Substitutions in a nanobody designed against a cupin

The target is a cupin from Glaciimonas sp. PCH181, possibly one domain of the full protein: MEREEFANILLNEGFAEGIVVDKESNGFLDSHVHPFEAKALILSGELSLRVGDTEQLYQPGQVFHLPANTLHSERYGSVGVSYLVGRK

The starting binder is a 115-residue nanobody (VHH): QVQLQESGGGLVQPGGSLRLSCAASGSIFSKLEMGWYRQPPGKQREWVATIFSNGRIFYADSVKGRFAISRDNAKNTVYLQMNDLKPEDTAVYYCNAANAYGESWGQGTQVTVSS

In silico complex, binder last:
Amino acid sequence: MEREEFANILLNEGFAEGIVVDKESNGFLDSHVHPFEAKALILSGELSLRVGDTEQLYQPGQVFHLPANTLHSERYGSVGVSYLVGRK
Amino acid sequence: QVQLQESGGGLVQPGGSLRLSCAASGSIFSKLEMGWYRQPPGKQREWVATIFSNGRIFYADSVKGRFAISRDNAKNTVYLQMNDLKPEDTAVYYCNAANAYGESWGQGTQVTVSS
Repeated sequence: MEREEFANILLNEGFAEGIVVDKESNGFLDSHVHPFEAKALILSGELSLRVGDTEQLYQPGQVFHLPANTLHSERYGSVGVSYLVGRK
Repeated sequence: QVQLQESGGGLVQPGGSLRLSCAASGSIFSKLEMGWYRQPPGKQREWVATIFSNGRIFYADSVKGRFAISRDNAKNTVYLQMNDLKPEDTAVYYCNAANAYGESWGQGTQVTVSS
């Protein structure tokens, strides 16, 4: 998915304007929750997202979605990850 | 490129209050999503509070009801009012700013809650 298309999806679904998040190479963020919903487009690098017993790898052009209050953890690839995220 | 400078940290007794400030420069402040994070001793940095560019506010459960985030667009400043402080609130507190082109972090300010 291209960045402009994703930004239109964020707008149409009532997300705040997308912001860029950068994560360090080989990083890990342990299990946590957020009270906001998040939808994110991977711009570069890789992110592995674990929700419950399911872990999924996201690469550039792929979108992940986390409903509000969803317990998850994150691992970042060998070059880290950069993603554009909308939150509501 | 956004530059951030935190202030207001210090040593406080349990039950006390502190107000953190973060001045931002180098970007359109009203377009920034601003937030506070903290890193307790020996632990990973954790999210505390965020104020979106549209004014929506979210808190981590551990601080809800005790902390209040606010922004002053005229002063390009975000604040974190911390009330009813507890020993577990001891951490280095970091300001974060983000927009569609990137994010920036402050250098951090130490908050120590000790009897």

The site comprises the target's helical R3, strand residues I19 to D22, L84, R87 and K88, and loop residues A16 to G18, F28 to D30 and H34 to F36. Numbering is sequential along each chain, not by an antibody scheme. From the binder's framework, Q44 hydrogen-bonds to the backbone of target F28 and D30 and lies against L29, while W47 rests on target H34, P35 and F36. Binder E33 belongs to CDR1, positions 52 to 59 to CDR2, and positions 98 to 103 to CDR3.

All structures and effects on binding here are computed estimates, not measurements. Each trial is compared with the reference, the best design so far, which is initially the starting binder.

1. Are F52A and A100S likely to make the binder stickier toward the target? No, predicted binding is about unchanged, and the reference stays. Binder F52 lies against target A16, F36 and R87, whereas alanine makes no lasting contact. S100 keeps the hydrogen bond to target R3, which uses the binder's backbone. The ring at 52 seems to contribute less than its contacts suggest.

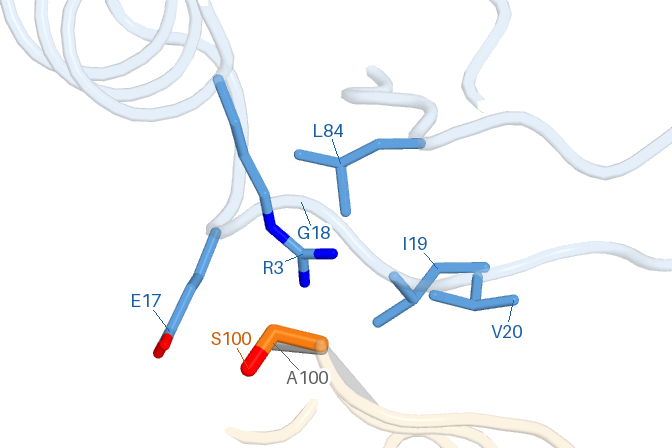
A100S near target R3, E17 and V20, with the old side chain in gray, the new one in orange and target residues in blue. Each close-up shows one of several predicted models, with close polar atoms joined by dashes; the description keeps to bonds found in a majority of the models.

2. What consequence do N54Y and F58N have for binding? Predicted binding becomes much weaker, and both are dropped. In the reference, binder N54 only grazes target A16, while F58 sits against target P35, F36 and K88. The variant cannot be placed reliably on the target. A small polar asparagine plausibly covers that largely nonpolar patch poorly, though the bulky tyrosine may also interfere.

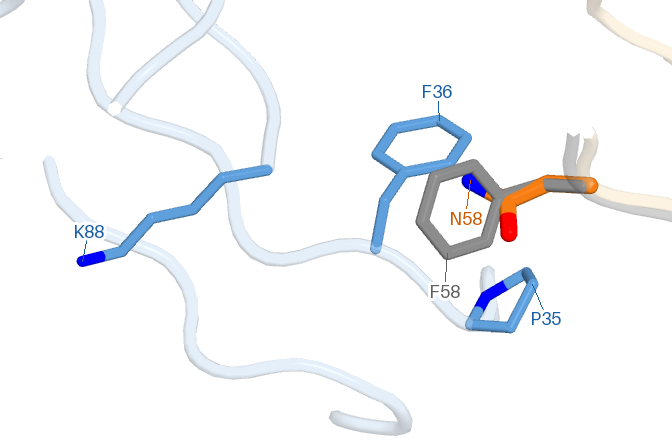
F58N beside target P35, F36 and K88.

3. Would F58L, Y59W and N99L help or hurt the interaction? They are predicted to hurt badly, so none is kept. Binder Y59 normally brushes target P35, and N99 pairs backbone to backbone with target V20. Leucine at 58 stays hydrophobic but lacks the flat face that suits proline and phenylalanine. With no dependable model of this complex, the blame cannot be divided.

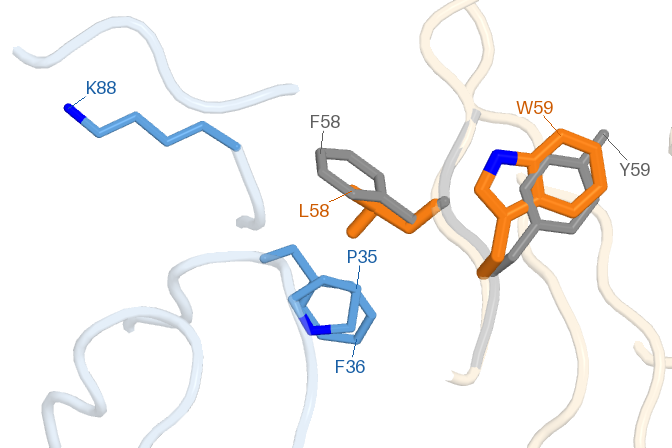
F58L and Y59W overlaid on the reference, near target P35, F36 and K88.

4. If R56Q, F58M and A98Y were made, would you call the result a stronger or weaker binder? Much weaker, by prediction, and the reference stands. Binder R56 ordinarily leans on target K88, and A98 on target I19. The variant finds no convincing placement. Flexible methionine may be a poor stand-in for the ring at 58, and tyrosine may crowd I19.

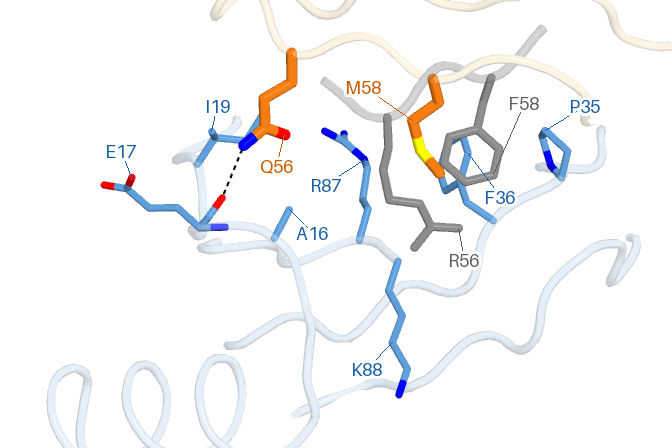
F58M and R56Q with target P35, F36, R87 and K88.

5. Do F52K and G102A make the binder bind better? No, it is predicted to bind far worse, and neither is retained. The new complex is too uncertain to read. Lysine would bring a positive charge to where F52 meets target R87, a possible source of repulsion. Binder G102 only skims target V20, but losing a glycine could restrict how CDR3 bends.

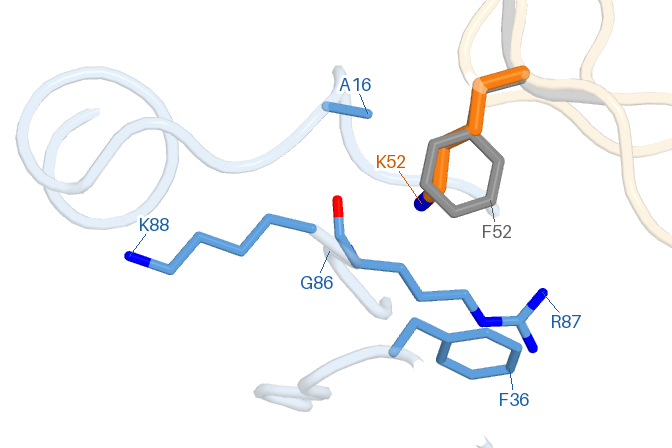
F52K overlaid on the reference, near target A16, F36, R87 and K88.

6. If you tried F52W, A98F and E103K, what outcome would you anticipate? A decline is predicted, so the reference holds. W52 adds target K88 to the old contacts, and F98 still meets target I19. K103, however, loses the glutamate's contact with target V21 and its hydrogen bond to the D22 backbone. The binder shifts, and its Q44 lets go of target F28, L29 and D30. Added bulk may displace it, and removing the like charge near D22 brings no net gain.

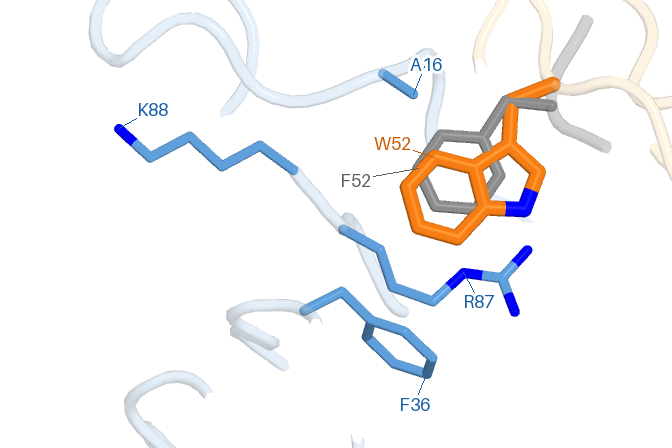
F52W beside target A16, F36, R87 and K88.

7. Are F58L, A98E and E103G likely to make the binder stickier? No, likely far less sticky, and all are discarded. No trustworthy arrangement emerges. The substitutions remove the ring facing target P35 and F36, put a charge beside hydrophobic target I19, and delete the side chain that reaches the backbone of target D22. Any of these could be costly.

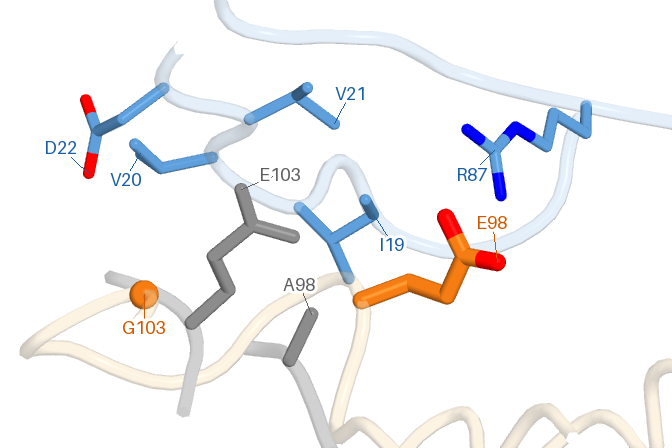
A98E and E103G overlaid on the reference, along target I19 to D22.

8. What do E33D and F58N do to binding? Predicted binding becomes much weaker, leaving the reference in place. Binder E33 lies against target I19 and forms a salt bridge with target R87. Aspartate keeps the charge but may be too short for both jobs. The variant's position is unresolved, and since F58N also appears in trial 2, the result cannot be pinned on E33D.

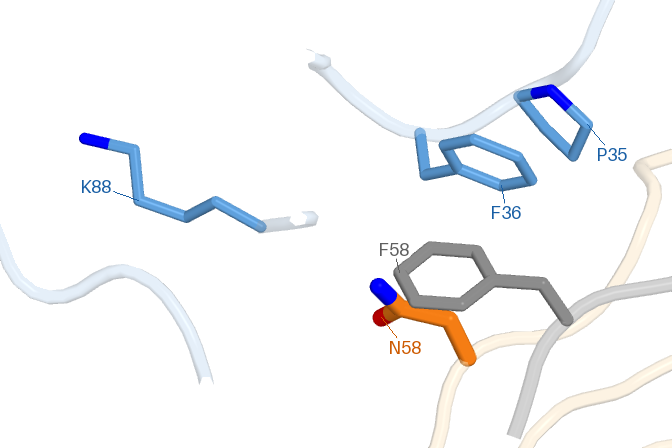
F58N facing target P35, F36 and K88.

9. Would F58Y and N99S help or hurt? Neither, really: predicted binding is comparable, and the pair is not adopted. Y58 keeps the contacts with target P35, F36 and K88 and adds a hydrogen bond to the K88 backbone. S99 preserves the backbone pairing with target V20. Meanwhile binder E103 loses both its hydrogen bond to target D22 and its closeness to that like charge, so gains and losses may cancel.

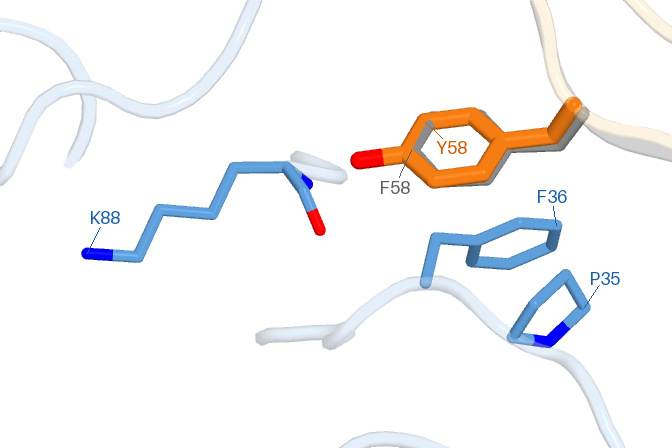
F58Y with target P35, F36 and K88.

10. With F52V and A100R, would you call the binder stronger or weaker? Stronger, by prediction, and this becomes the reference. V52 touches only target A16, giving up F36 and R87, while R100 makes the same backbone hydrogen bond to target R3 as alanine. A compact side chain may fit better at 52, but the contacts do not explain the gain or show which substitution supplies it.

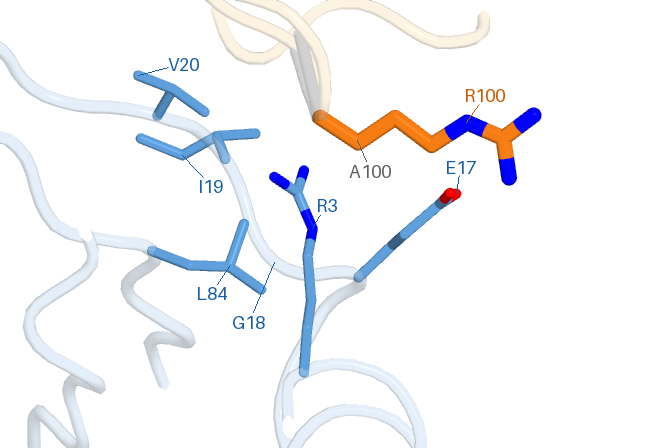
A100R near target R3, E17 and V20.

11. Do M34L, F58Y and R100P make the binder bind better? Yes, predicted binding goes up, and all three are carried forward. Binder position 34, in CDR1, has no lasting target contact before or after. Y58 stays on target P35 and F36 and trades packing on K88 for a hydrogen bond to its backbone. P100 keeps the bond to target R3, since proline's carbonyl can still accept one, and adds contact with target E17. It may also stiffen CDR3, though no substitution is isolated here.

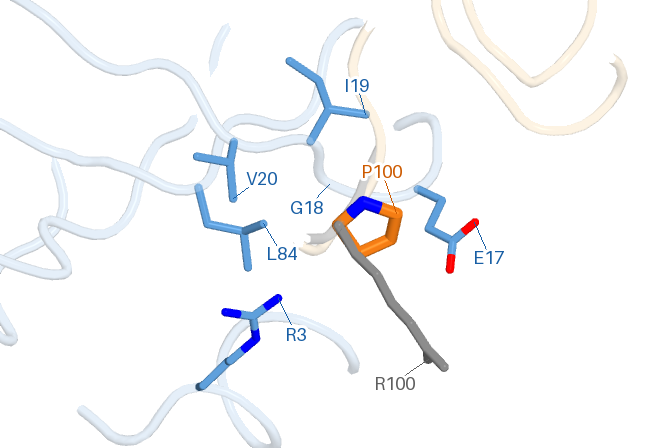
R100P near target R3, E17 and V20.

12. What would you anticipate from Y101Q and E103D? A steep decline is predicted, and the reference is unchanged. The variant has no reliable position on the target. Binder Y101 only brushes target R3 and V20, but its ring might support the loop. A shorter acid at 103 might miss the backbone of target D22 while remaining near its negative charge.

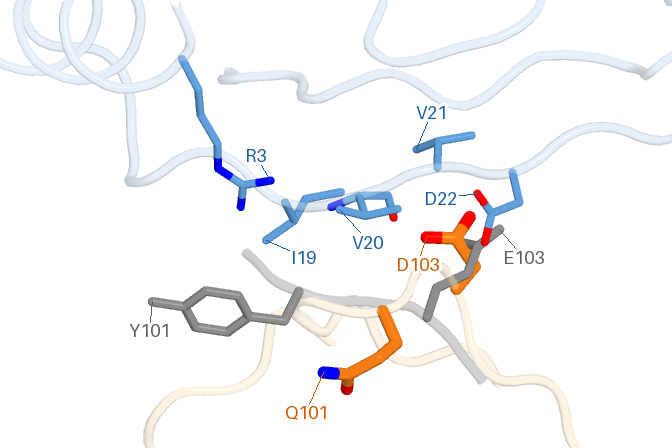
E103D and Y101Q overlaid on the reference, near target R3, V20 and D22.

13. Are Y58L, P100L and Y101N likely to make the binder stickier? No, likely much less sticky, and they are set aside. L58 still meets target P35 and F36 but cannot hydrogen-bond to K88, whose backbone now bonds with binder R56. L100 retains target R3 and E17 and adds G18, while N101 grazes only target V20. Losing two aromatic rings and proline's rigidity may outweigh the new contacts.

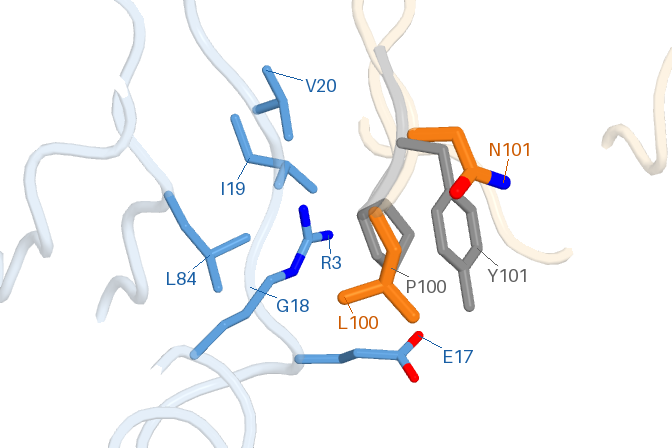
P100L and Y101N near target R3, E17, G18 and V20.

14. What consequence do V52L and S53T have for binding? Predicted binding becomes stronger, and this design is the new reference. L52 keeps target A16 and reaches R87, whose long side chain offers nonpolar surface. T53 lightly touches target I19 as well as A16 and E17, and binder Y58 again rests against target K88. Leucine plausibly fills space that valine leaves open.

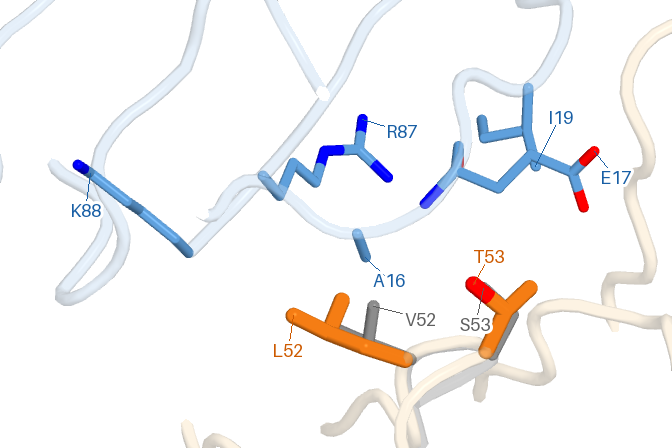
V52L and S53T with target A16, E17, I19 and R87.

15. Would L52F and Y58F help or hurt? They are predicted to hurt greatly, and neither is kept. F52 adds target F36 and K88 to leucine's contacts. F58 keeps its packing on target P35, F36 and K88 but loses the hydrogen bond. Both rings now press on F36 and K88, so crowding is possible, though the starting binder accommodates the same pair.

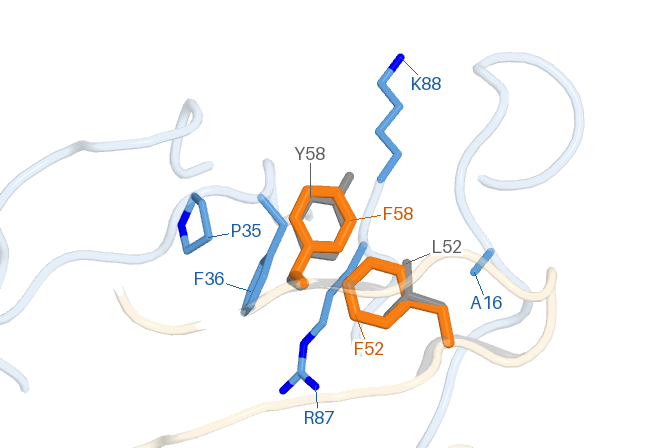
Y58F and L52F with target A16, P35, F36, R87 and K88.

16. Would N99E and G102N give a stronger or weaker binder? A much weaker one, by prediction, so the reference remains. E99 still pairs with the backbone of target V20, and N102 grazes V20 as glycine does. Binder Y101 settles against target R3, while Q44 loses target L29. These modest changes do not account for the drop, although the new charge or the loss of glycine could strain CDR3.

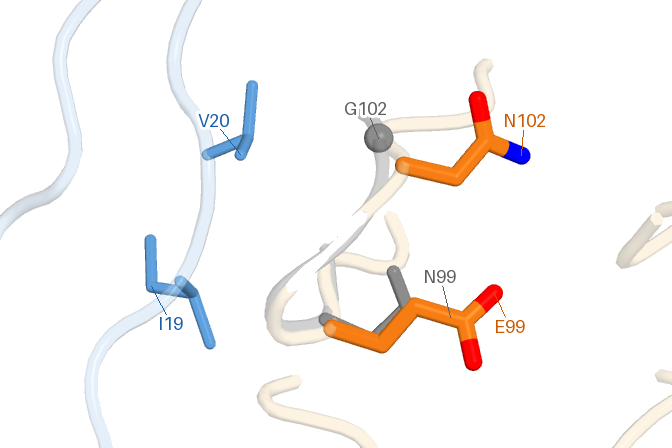
N99E and G102N beside target I19 and V20.

17. Do E33W and L52W make the binder bind better? No, predicted binding is far worse, and both are dropped. The complex cannot be modelled with confidence. Tryptophan at 33 cannot form the salt bridge with target R87, and since binder positions 33 and 52 both meet that arginine, two large rings may overfill the space.

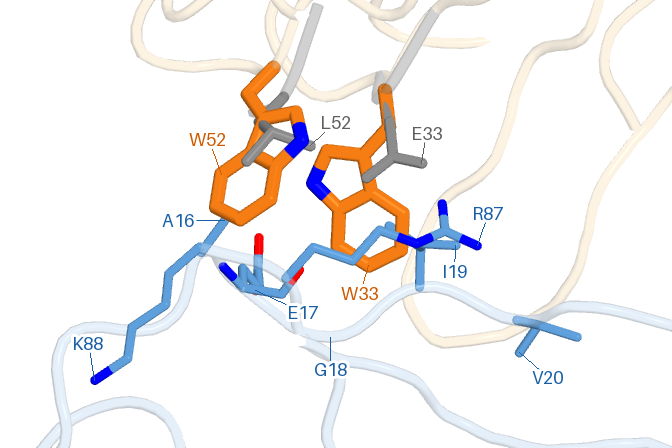
L52W and E33W overlaid on the reference, near target A16, I19 and R87.

18. If you tried T53S and Y58F, what would you anticipate? Essentially no predicted change, and the reference stays. S53 gives up a light touch on target I19. F58 loses the hydrogen bond to target K88 but keeps its packing on P35, F36 and K88. The threonine methyl and tyrosine hydroxyl thus seem dispensable, which points to position 52 as the likelier cause in trials 14 and 15.

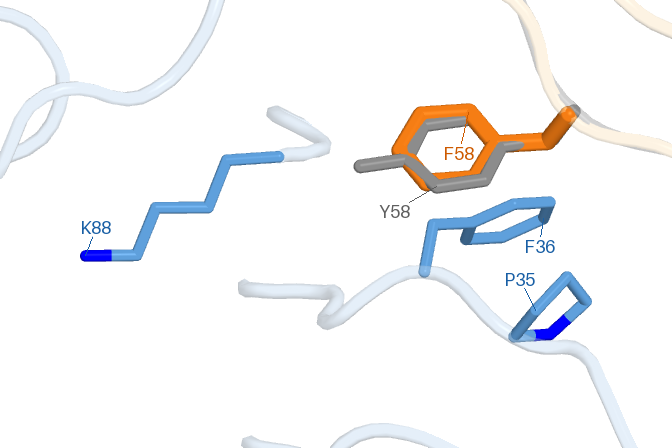
Y58F beside target P35, F36 and K88.

19. Are L52V and Y101H likely to make the binder stickier? No, likely less sticky, and neither is adopted. V52 only skims target A16 and R87, where leucine sits firmly, and binder Y58 loses its packing on target K88. H101 brushes target R3 and V20 much as tyrosine does. The contacts suggest that valine is too short, though histidine may share the cost.

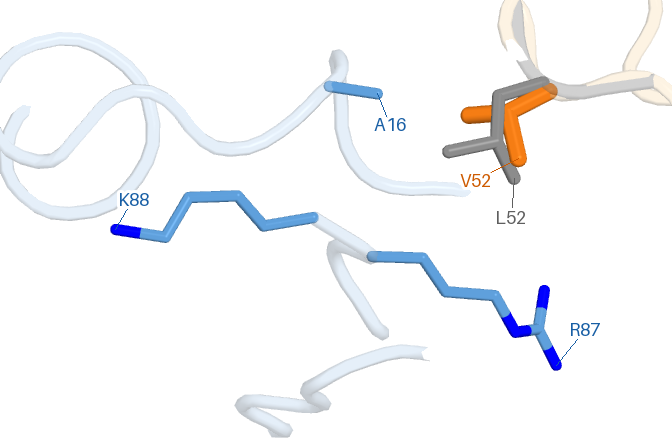
L52V with target A16, R87 and K88.

The best design overall comes from trial 14. It carries M34L, F52L, S53T, F58Y and A100P, has a confidently modelled interface, and is predicted to bind far better than the starting binder.

Its sequence is: QVQLQESGGGLVQPGGSLRLSCAASGSIFSKLELGWYRQPPGKQREWVATILTNGRIYYADSVKGRFAISRDNAKNTVYLQMNDLKPEDTAVYYCNAANPYGESWGQGTQVTVSS

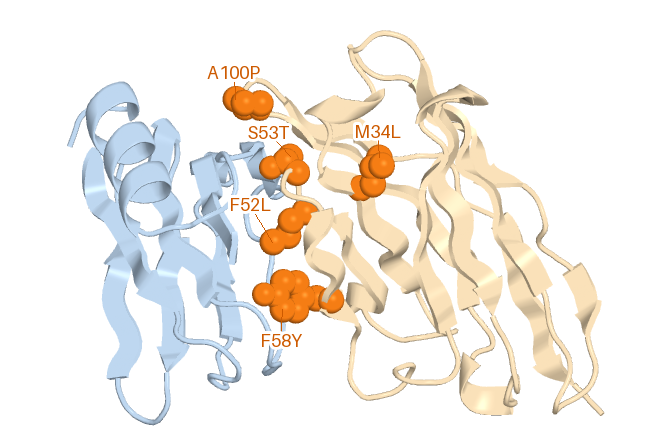
The final complex, with the target in pale blue, the binder in pale orange and side chains that differ from the start as orange spheres.

Against this target, the predictions favor an aromatic ring at binder position 58, covering target P35, F36 and K88. Tyrosine and phenylalanine both serve, whereas every variant with leucine, methionine or asparagine there fares much worse, always alongside other substitutions. At 52 they favor a medium aliphatic side chain, leucine, against target A16 and R87, over a large ring or a positive charge. Binder E33 supplies the salt bridge to R87, and framework Q44 and W47, never substituted, hold the target's loop segments F28 to D30 and H34 to F36.

In CDR3, the favored design has a small alanine at 98 against target I19, backbone pairing between 99 and target V20, proline at 100 beside target R3 and E17, and glutamate at 103 reaching the D22 backbone. The predictions argue for caution in replacing E33, A98, Y101, G102 or E103, although none is tested alone, and against adding bulk merely to gain contacts.